# Refining a minibinder against a NUDIX hydrolase

An arginine stands among glutamates on one helix of the target, a NUDIX hydrolase from Eubacteriales, placing a positive charge in an otherwise acidic patch. A 73-residue minibinder lays two helices across this patch and the surrounding strands and loops. All structures and binding outcomes described here come from computation, not from measurement.

Target sequence: MLKLSFYELNTIDDNKLDFAVIACRYNKKWIYVKHKKRNTWEIPGGHKETNENIDTAAKRELYEETGAKKFDLYPICIYSVDRENDKSYGQLYYADVYCFGNLPDYEIEKIKLFDSIPSNLTYPLIQPTLLEKVKQFGVIK

Starting binder sequence: NLTPEEKAFMKANEPTYKKLMKKAVKYKEARREAHDQTGKKLTPAEAGISAEEYAQTRSLRARFYELRIKADQ

This is the structural model for those sequences.
Amino acid sequence: MLKLSFYELNTIDDNKLDFAVIACRYNKKWIYVKHKKRNTWEIPGGHKETNENIDTAAKRELYEETGAKKFDLYPICIYSVDRENDKSYGQLYYADVYCFGNLPDYEIEKIKLFDSIPSNLTYPLIQPTLLEKVKQFGVIK
Amino acid sequence: NLTPEEKAFMKANEPTYKKLMKKAVKYKEARREAHDQTGKKLTPAEAGISAEEYAQTRSLRARFYELRIKADQ
Repeated sequence: MLKLSFYELNTIDDNKLDFAVIACRYNKKWIYVKHKKRNTWEIPGGHKETNENIDTAAKRELYEETGAKKFDLYPICIYSVDRENDKSYGQLYYADVYCFGNLPDYEIEKIKLFDSIPSNLTYPLIQPTLLEKVKQFGVIK
Repeated sequence: NLTPEEKAFMKANEPTYKKLMKKAVKYKEARREAHDQTGKKLTPAEAGISAEEYAQTRSLRARFYELRIKADQ
């Protein structure tokens, strides 16, 4: 069974953070990405690399998965995903994106803008709750 | 707006960067699939990426990211 828990920023050491997830908007619409090997939508994000801090990972993944070049980035909270005998930590961000370059030719097939959360999600037990946390944080104008 | 030295760096390293990034994308996909299925944190070595190759990929990926962002300022 999957369990989500939430933590204040800076209460979990950076070296324990596994991934960054960036709920982001462009022109008041939410940015979702479709991976080439999936038929679902998801919030941009990815794993932190060795010797990379989580803020750097967030900026890099946002660019790599959406092509975003100019944006404001706001850390929101840390969350954990607890599966039986494993626990992983992510840091949740919000971003206002102002400008895109070309979508890098990596694992993402395309991005799409939505007025609200899409119905066909890669992580349906996680991503709706993450989006609500971002909305509740009060950085969205 | 890149300096001439920065432009030369990107030109000289672009072929190596593209080759390394293709392998890195395959690793990212495999790592995510393994994590989704069982929570396993797949290492580069388990995906056939040597420590040297992984370090080179990290270095070039970070530098290319920095320079691509700078080029648009």

Each design makes one or more swaps in the parent sequence, meaning the best binder so far, and is compared with it.

## Design 1

The swaps p.Val25Met/p.Arg32Gly/p.Arg58Met rank lower than the parent sequence. In the parent, binder Val25 rests against target Tyr106 and Glu107, while binder Arg58 lies along target Glu49 and Thr50. Binder Arg32 forms a salt bridge with target Glu42 and a hydrogen bond with target His35.

The variant cannot be placed reliably on the target, so its contacts are unknown. Glycine removes the Arg32 side chain and tends to loosen a helix, which makes it a plausible cause, but the three effects cannot be separated.

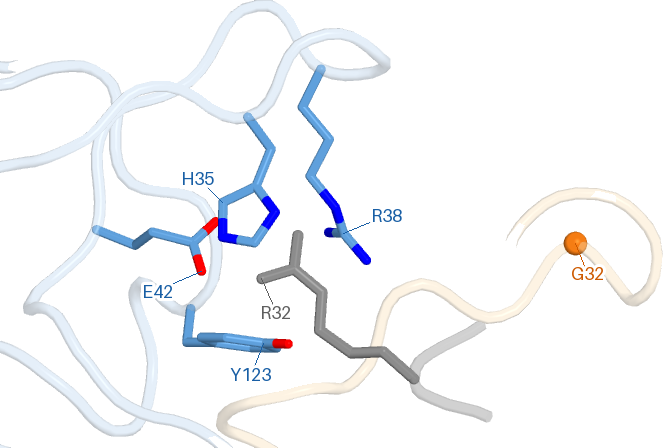
The p.Arg32Gly swap, overlaid on the parent's pose, with the old side chain in gray, the new residue in orange, and target His35, Arg38, Glu42 and Tyr123 in blue. These views use one predicted model apiece and draw its polar contacts as dashes; the text counts only contacts that most of the models share.

## Design 2

With p.His35Gly, the design is expected to be a weaker binder. The binder's His35, on helix 1, hydrogen-bonds to target Ser88 in the parent, and the variant again has no dependable placement. The cost may come from the missing side chain, from a more flexible helix, or from both.

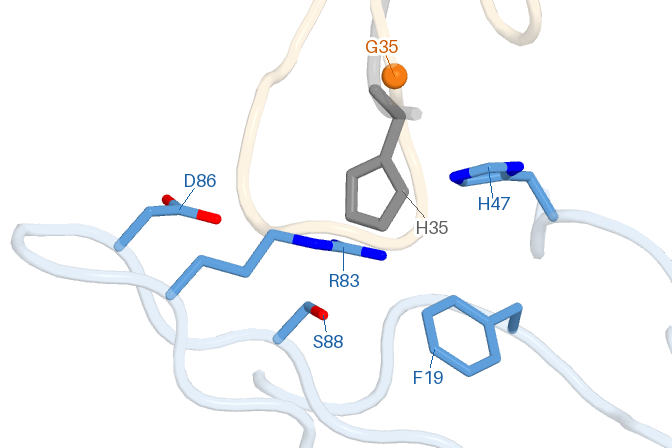
The p.His35Gly swap, overlaid on the parent's pose, near target Phe19, His47 and Ser88.

## Design 3

Combining p.Tyr54Gln/p.Arg58Gln/p.Ile69Leu leaves the ranking about level, and the parent sequence stays. All three positions lie on helix 2. Binder Tyr54 hydrogen-bonds to target Glu49 and the Thr50 backbone, whereas glutamine only grazes Thr50. Binder Gln58 keeps arginine's hydrogen bond to that backbone but gives up its other contacts.

Binder Leu69 retains isoleucine's contact with target Tyr63 and adds target Lys69, and binder Arg68 gains a hydrogen bond to target Tyr106. Gains and losses may be cancelling.

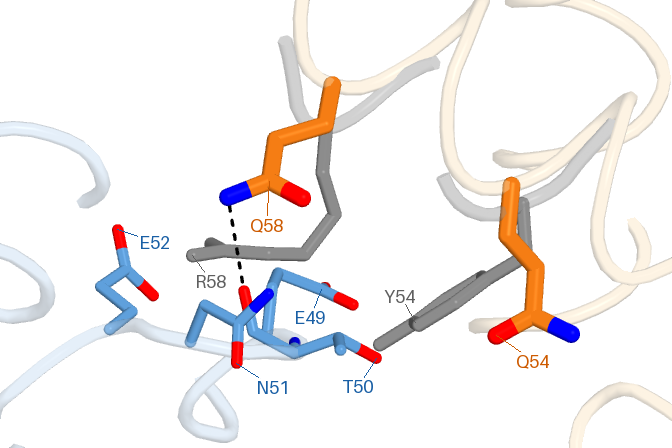
The p.Tyr54Gln/p.Arg58Gln swaps beside target Glu49, Thr50, Asn51 and Glu52.

## Design 4

The design with p.Gly39Arg/p.Tyr54Phe/p.Arg58Gln ranks about the same and is not kept. In the binder's loop, Gly39 only brushes target Asp86. Arginine there spreads over target Val81, Arg83 and Asp86, at the price of bringing its positive charge near that of Arg83.

Binder Phe54 lacks tyrosine's hydrogen-bonding hydroxyl, and both it and Gln58 keep only faint contact with the target. Binder His35 also loses its bond to target Ser88. The added loop contact may offset these losses.

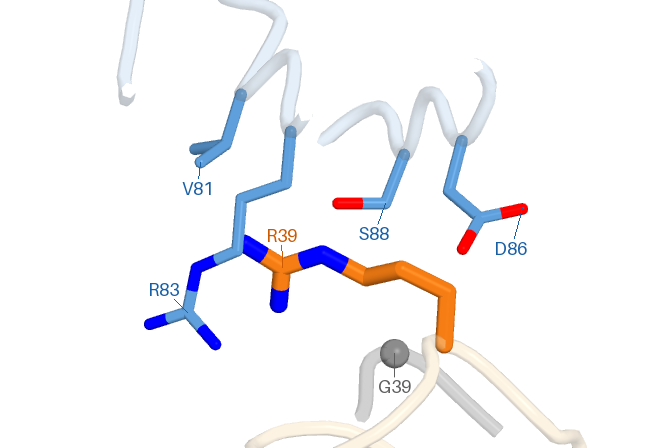
The p.Gly39Arg swap with target Val81, Arg83, Asp86 and Ser88.

## Design 5

The single swap p.Tyr65Met ranks higher and becomes the parent sequence. On binder helix 2, both tyrosine and methionine sit against target Arg60 and Tyr63, so the contacts alone do not explain the gain. One possibility is that a flexible, nonpolar side chain fits the arginine's carbon chain and the neighbouring ring better than a rigid aromatic does.

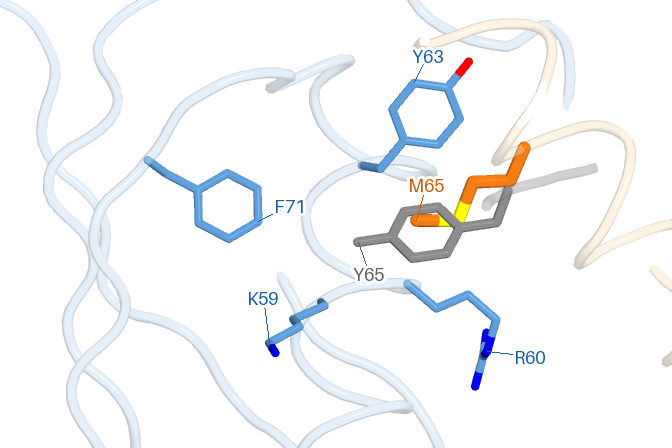
The p.Tyr65Met swap among target Lys59, Arg60, Tyr63 and Phe71.

## Design 6

A weaker binder is expected from p.Tyr54Leu. Tyrosine hydrogen-bonds to target Glu49 and the Thr50 backbone and leans on Thr50, while leucine finds no lasting partner. It is shorter and has no polar group, which probably suits this polar loop poorly.

Helix 1 contacts shift too. Binder Arg31 loses its salt bridge to target Glu49, binder Lys28 replaces Val25 in packing against target Glu107, and binder His35 gains a hydrogen bond to target Asp86.

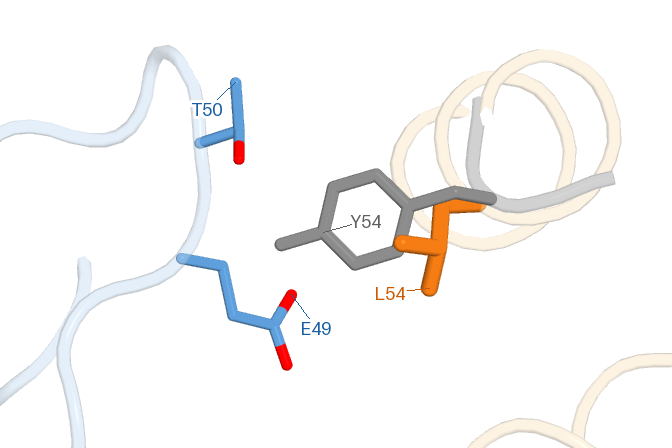
The p.Tyr54Leu swap next to target Glu49 and Thr50.

## Design 7

Introducing p.Arg68Asn gives what is expected to be a stronger binder, and the swap is carried forward. Near the end of binder helix 2, Arg68 only skims target Tyr63 and Tyr106. Asparagine hydrogen-bonds to target Tyr63, and its backbone bonds to target Lys69. A compact polar residue seems to suit this spot better than a long, charged one with no firm partner.

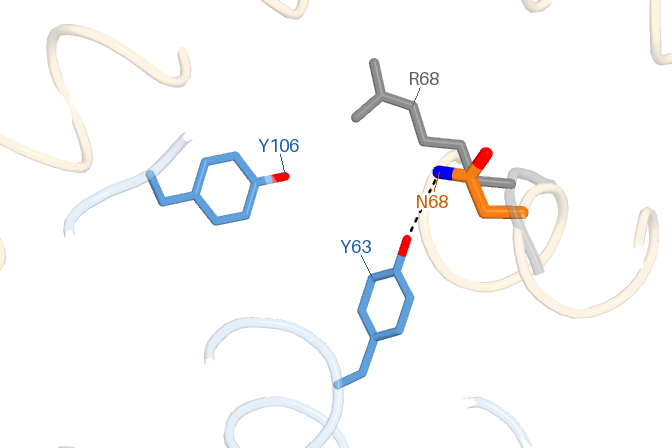
The p.Arg68Asn swap with target Tyr63 and Tyr106.

## Design 8

Together, p.Met21Arg/p.Arg61Lys/p.Met65Gln rank lower. Binder Arg21 keeps methionine's contact with target Tyr106 and adds a salt bridge to target Asp105. On helix 2, binder Arg61 pairs with target Glu49 and Glu64, but lysine keeps only the Glu64 bridge, although it also touches target Tyr106. Binder Gln65 stays against target Tyr63.

Neither Lys61 nor Gln65 preserves the parent's packing against target Arg60. Binder Lys28 also loses target Glu61, and binder Tyr54 slips off target Thr50. These losses probably outweigh the new salt bridge, though no single swap can be blamed.

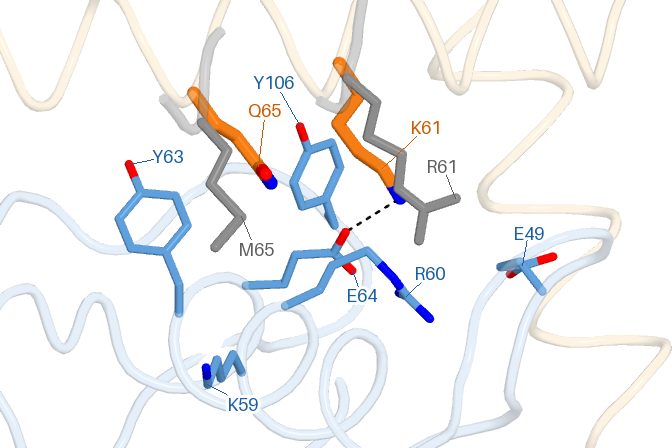
The p.Arg61Lys/p.Met65Gln swaps near target Glu49, Arg60, Tyr63, Glu64 and Tyr106.

## Design 9

On its own, p.Arg58Gln ranks higher and joins the parent sequence. Glutamine stays against target Glu49 but lacks arginine's hydrogen bond to the target's Thr50 backbone. Farther along helix 2, binder Ile69 gains contact with target Lys69, and the backbone of binder Asp72 hydrogen-bonds to the same lysine.

The benefit may therefore lie in how the whole helix settles. Designs 3 and 4 contain this swap without a gain, but they use an earlier parent and also replace Tyr54, which may mask it.

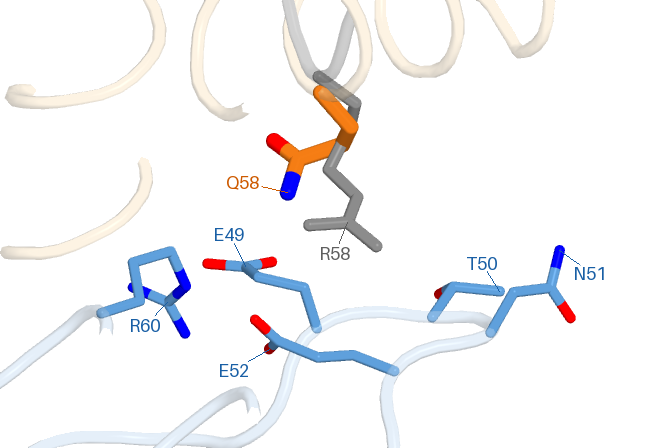
The p.Arg58Gln swap beside target Glu49, Thr50, Asn51 and Arg60.

## Design 10

The ranking is essentially unchanged by p.Lys7Arg/p.Asp36Glu/p.Lys40Tyr, so none is kept. Binder positions 7, on helix 1, and 40, in the loop, have no persistent target contact before or after. Binder Glu36 reproduces aspartate's salt bridge to target Arg38 and its hydrogen bond and packing with target Tyr123. A backbone bond to target Arg83 disappears, as does the bridge from binder Glu33 to target Arg38.

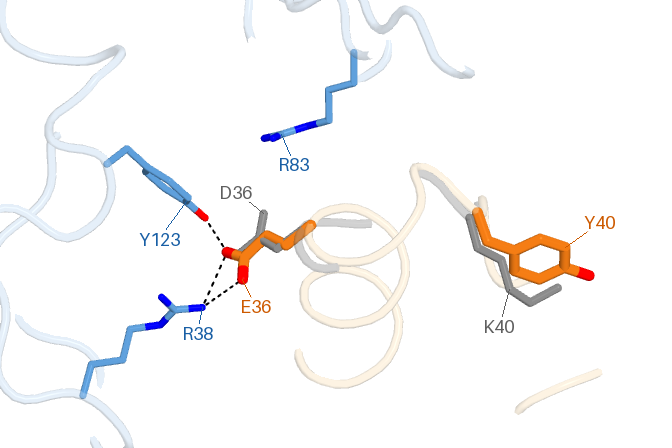
The p.Asp36Glu/p.Lys40Tyr swaps with target Arg38, Arg83 and Tyr123.

## Design 11

Tested alone, p.Asp36Glu ranks level with the parent sequence, which stays. The contacts change as in design 10: position 36 holds target Arg38 and Tyr123 but releases Arg83, and binder Glu33 loses its bridge. This suggests that an acidic side chain of either length serves here.

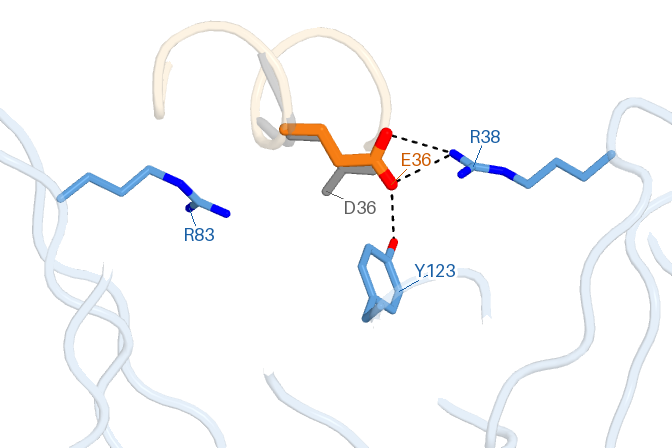
The p.Asp36Glu swap near target Arg38, Arg83 and Tyr123.

## Design 12

With p.Asp72Gln, predicted binding is much the same, and the swap is not adopted here. At the end of binder helix 2, both residues lie against target Lys69 and bond to it through their backbone. Glutamine also reaches target Gly101 and hydrogen-bonds to the backbone of target Asn102. Binder Ile69 meanwhile loses its contact with target Lys69, perhaps balancing the gain.

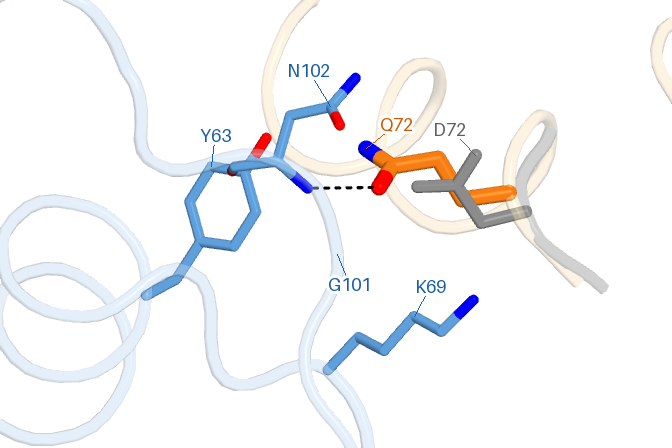
The p.Asp72Gln swap with target Tyr63, Lys69, Gly101 and Asn102.

## Design 13

The p.Lys28Tyr design is expected to be a weaker binder. From helix 1, binder Lys28 forms salt bridges with target Glu61, Glu64 and Glu107, despite the nearby positive charge of target Arg60. Tyrosine only rests against Glu107, and the loss of charge pairing is the likely cost. Binder Tyr54 also parts from target Thr50, and binder Ile69 from target Lys69.

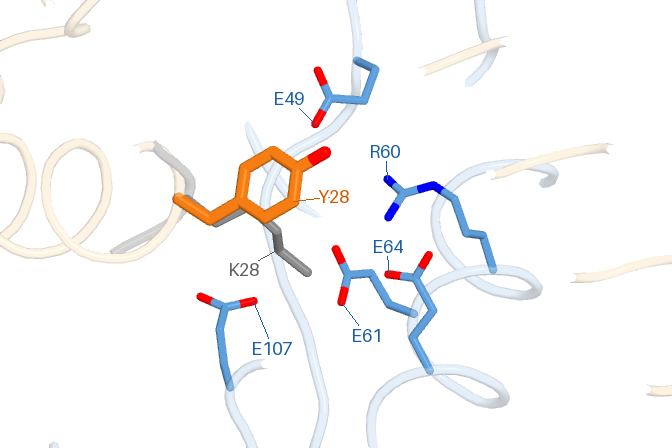
The p.Lys28Tyr swap among target Arg60, Glu61, Glu64 and Glu107.

## Design 14

At the same position, p.Lys28Arg ranks on a par with the parent sequence, so lysine stays. Arginine keeps a salt bridge only with target Glu107. Binder Tyr54 and Ile69 lose the same contacts as in design 13, although Tyr54 now leans on target Glu49.

Since those shared losses accompany different outcomes, they probably do not account for the tyrosine result alone. A positive charge at position 28 appears to matter more than its exact set of partners.

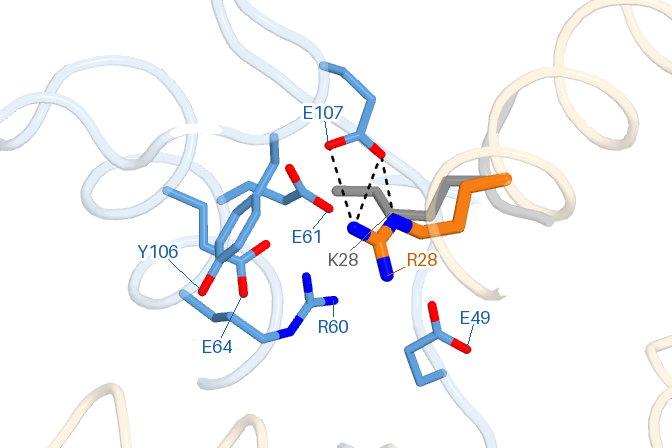
The p.Lys28Arg swap among target Glu49, Arg60, Glu61, Glu64 and Glu107.

## Design 15

The p.Arg31Thr swap ranks lower. Binder Arg31, on helix 1, lies against target His47 and forms a salt bridge with target Glu49. Threonine keeps only the histidine contact, and binder Glu33 loses its bridge to target Arg38.

New contacts from binder His35 to target Ser88 and from binder Lys41 to target His47 evidently do not compensate. The lost charge is a likely cause, and threonine's branched side chain is also less at home in a helix.

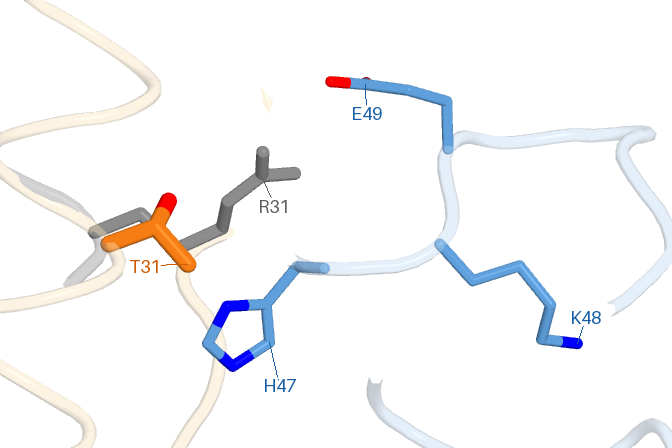
The p.Arg31Thr swap beside target His47, Lys48 and Glu49.

## Design 16

A stronger binder is expected from p.Tyr17Phe/p.Asp72Gln/p.Gln73Asn, and all three swaps enter the parent sequence. On helix 1, binder Phe17 loses tyrosine's hydrogen bond to target Tyr106 and only brushes it. Binder Gln72 keeps target Lys69 and again adds Gly101 and the Asn102 backbone. The binder's terminal Asn73 lightly touches target Lys69 and Lys70, where glutamine has no stable contact.

Because p.Asp72Gln alone is neutral in design 12, the gain seems to need at least one of the other swaps. The contacts do not show which.

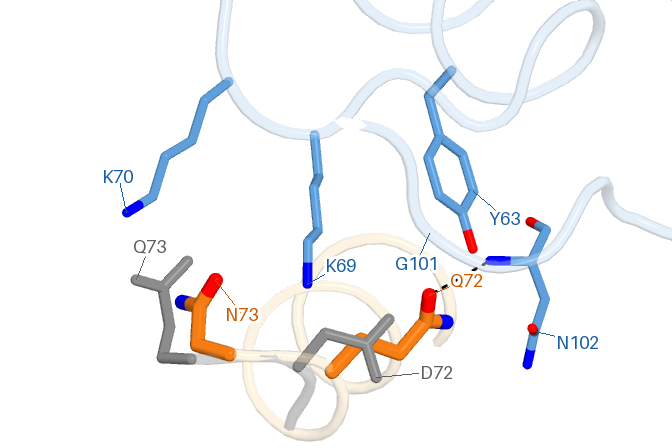
The p.Asp72Gln/p.Gln73Asn swaps with target Lys69, Lys70, Gly101 and Asn102.

## Design 17

The rank holds steady with p.Gln72Leu, and glutamine is retained. Leucine preserves the backbone bond to target Lys69 and the packing against target Lys69 and Gly101, but its side chain cannot hydrogen-bond to target Asn102. That bond appears to add little, perhaps because water competes for it at the interface's edge.

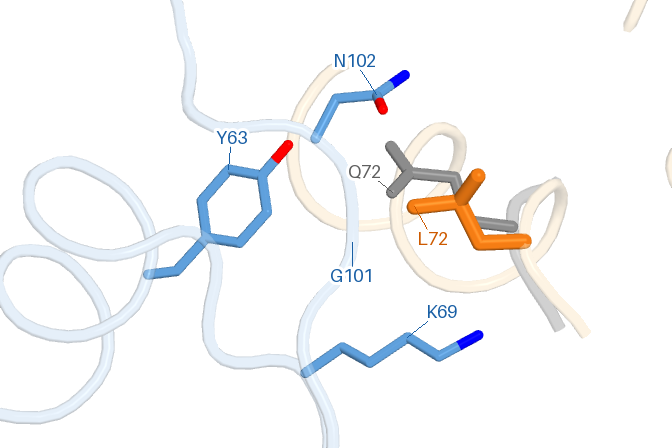
The p.Gln72Leu swap near target Tyr63, Lys69, Gly101 and Asn102.

## Design 18

The p.Lys41His design ranks about equal to the parent sequence and is not kept. In the binder's loop, Lys41 forms a salt bridge with target Asp18. Histidine instead hydrogen-bonds to that aspartate and nestles against it, apparently a comparable way of engaging the same partner.

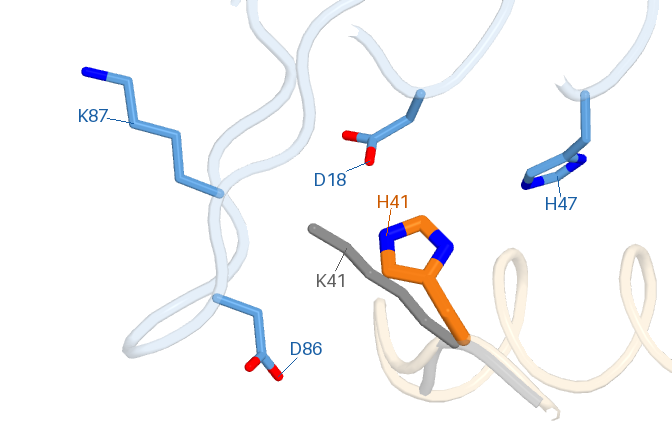
The p.Lys41His swap with target Asp18, His47, Asp86 and Lys87.

## The final design

The best overall is design 16, which ranks far higher than the starting binder and has a confidently predicted interface. It carries p.Tyr17Phe/p.Arg58Gln/p.Tyr65Met/p.Arg68Asn/p.Asp72Gln/p.Gln73Asn.

Final binder sequence: NLTPEEKAFMKANEPTFKKLMKKAVKYKEARREAHDQTGKKLTPAEAGISAEEYAQTQSLRARFMELNIKAQN

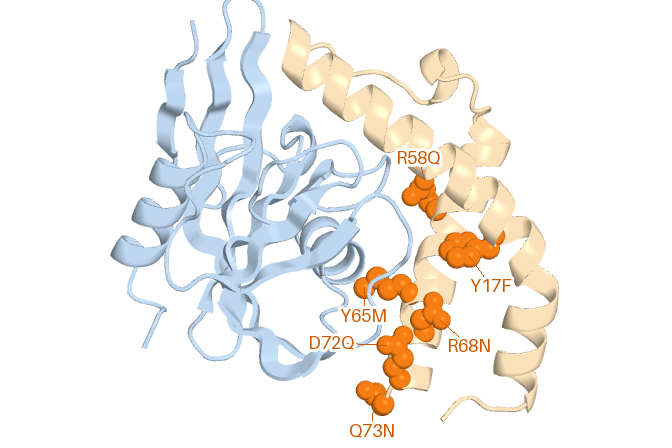
The whole final complex, with the target in pale blue, the binder in pale orange, and the side chains that differ from the start as orange spheres.

## What this target wants from a binder

The predictions favor positive side chains facing the target's glutamates: lysine or arginine at binder position 28, and arginine at 31. Binder Arg32 and Arg61 also form salt bridges, although neither is tested alone. Toward target Lys37 and Arg38 the charges reverse, with binder Glu29 and either aspartate or glutamate at 36. Binder Met21 and Val25 cover target Tyr106, binder His35 meets target Ser88, and lysine or histidine at binder position 41 serves target Asp18.

On binder helix 2, the predictions favor tyrosine at 54 and glutamine at 58 beside the target's Glu49 loop, and methionine at 65 against target Arg60 and Tyr63. Asparagine is preferred to arginine at 68, although its hydrogen bonds are not among the final model's main contacts. Binder Ile69 and either glutamine or leucine at 72 complete the packing around target Lys69. Binder Phe17 and Asn73 are supported only as part of a group.

The predictions argue against glycine in the contact face of helix 1, uncharged replacements like those tried at 28 and 31, and a shorter nonpolar residue at 54. An added contact is not enough by itself, so each swap is best judged by what happens across the whole interface.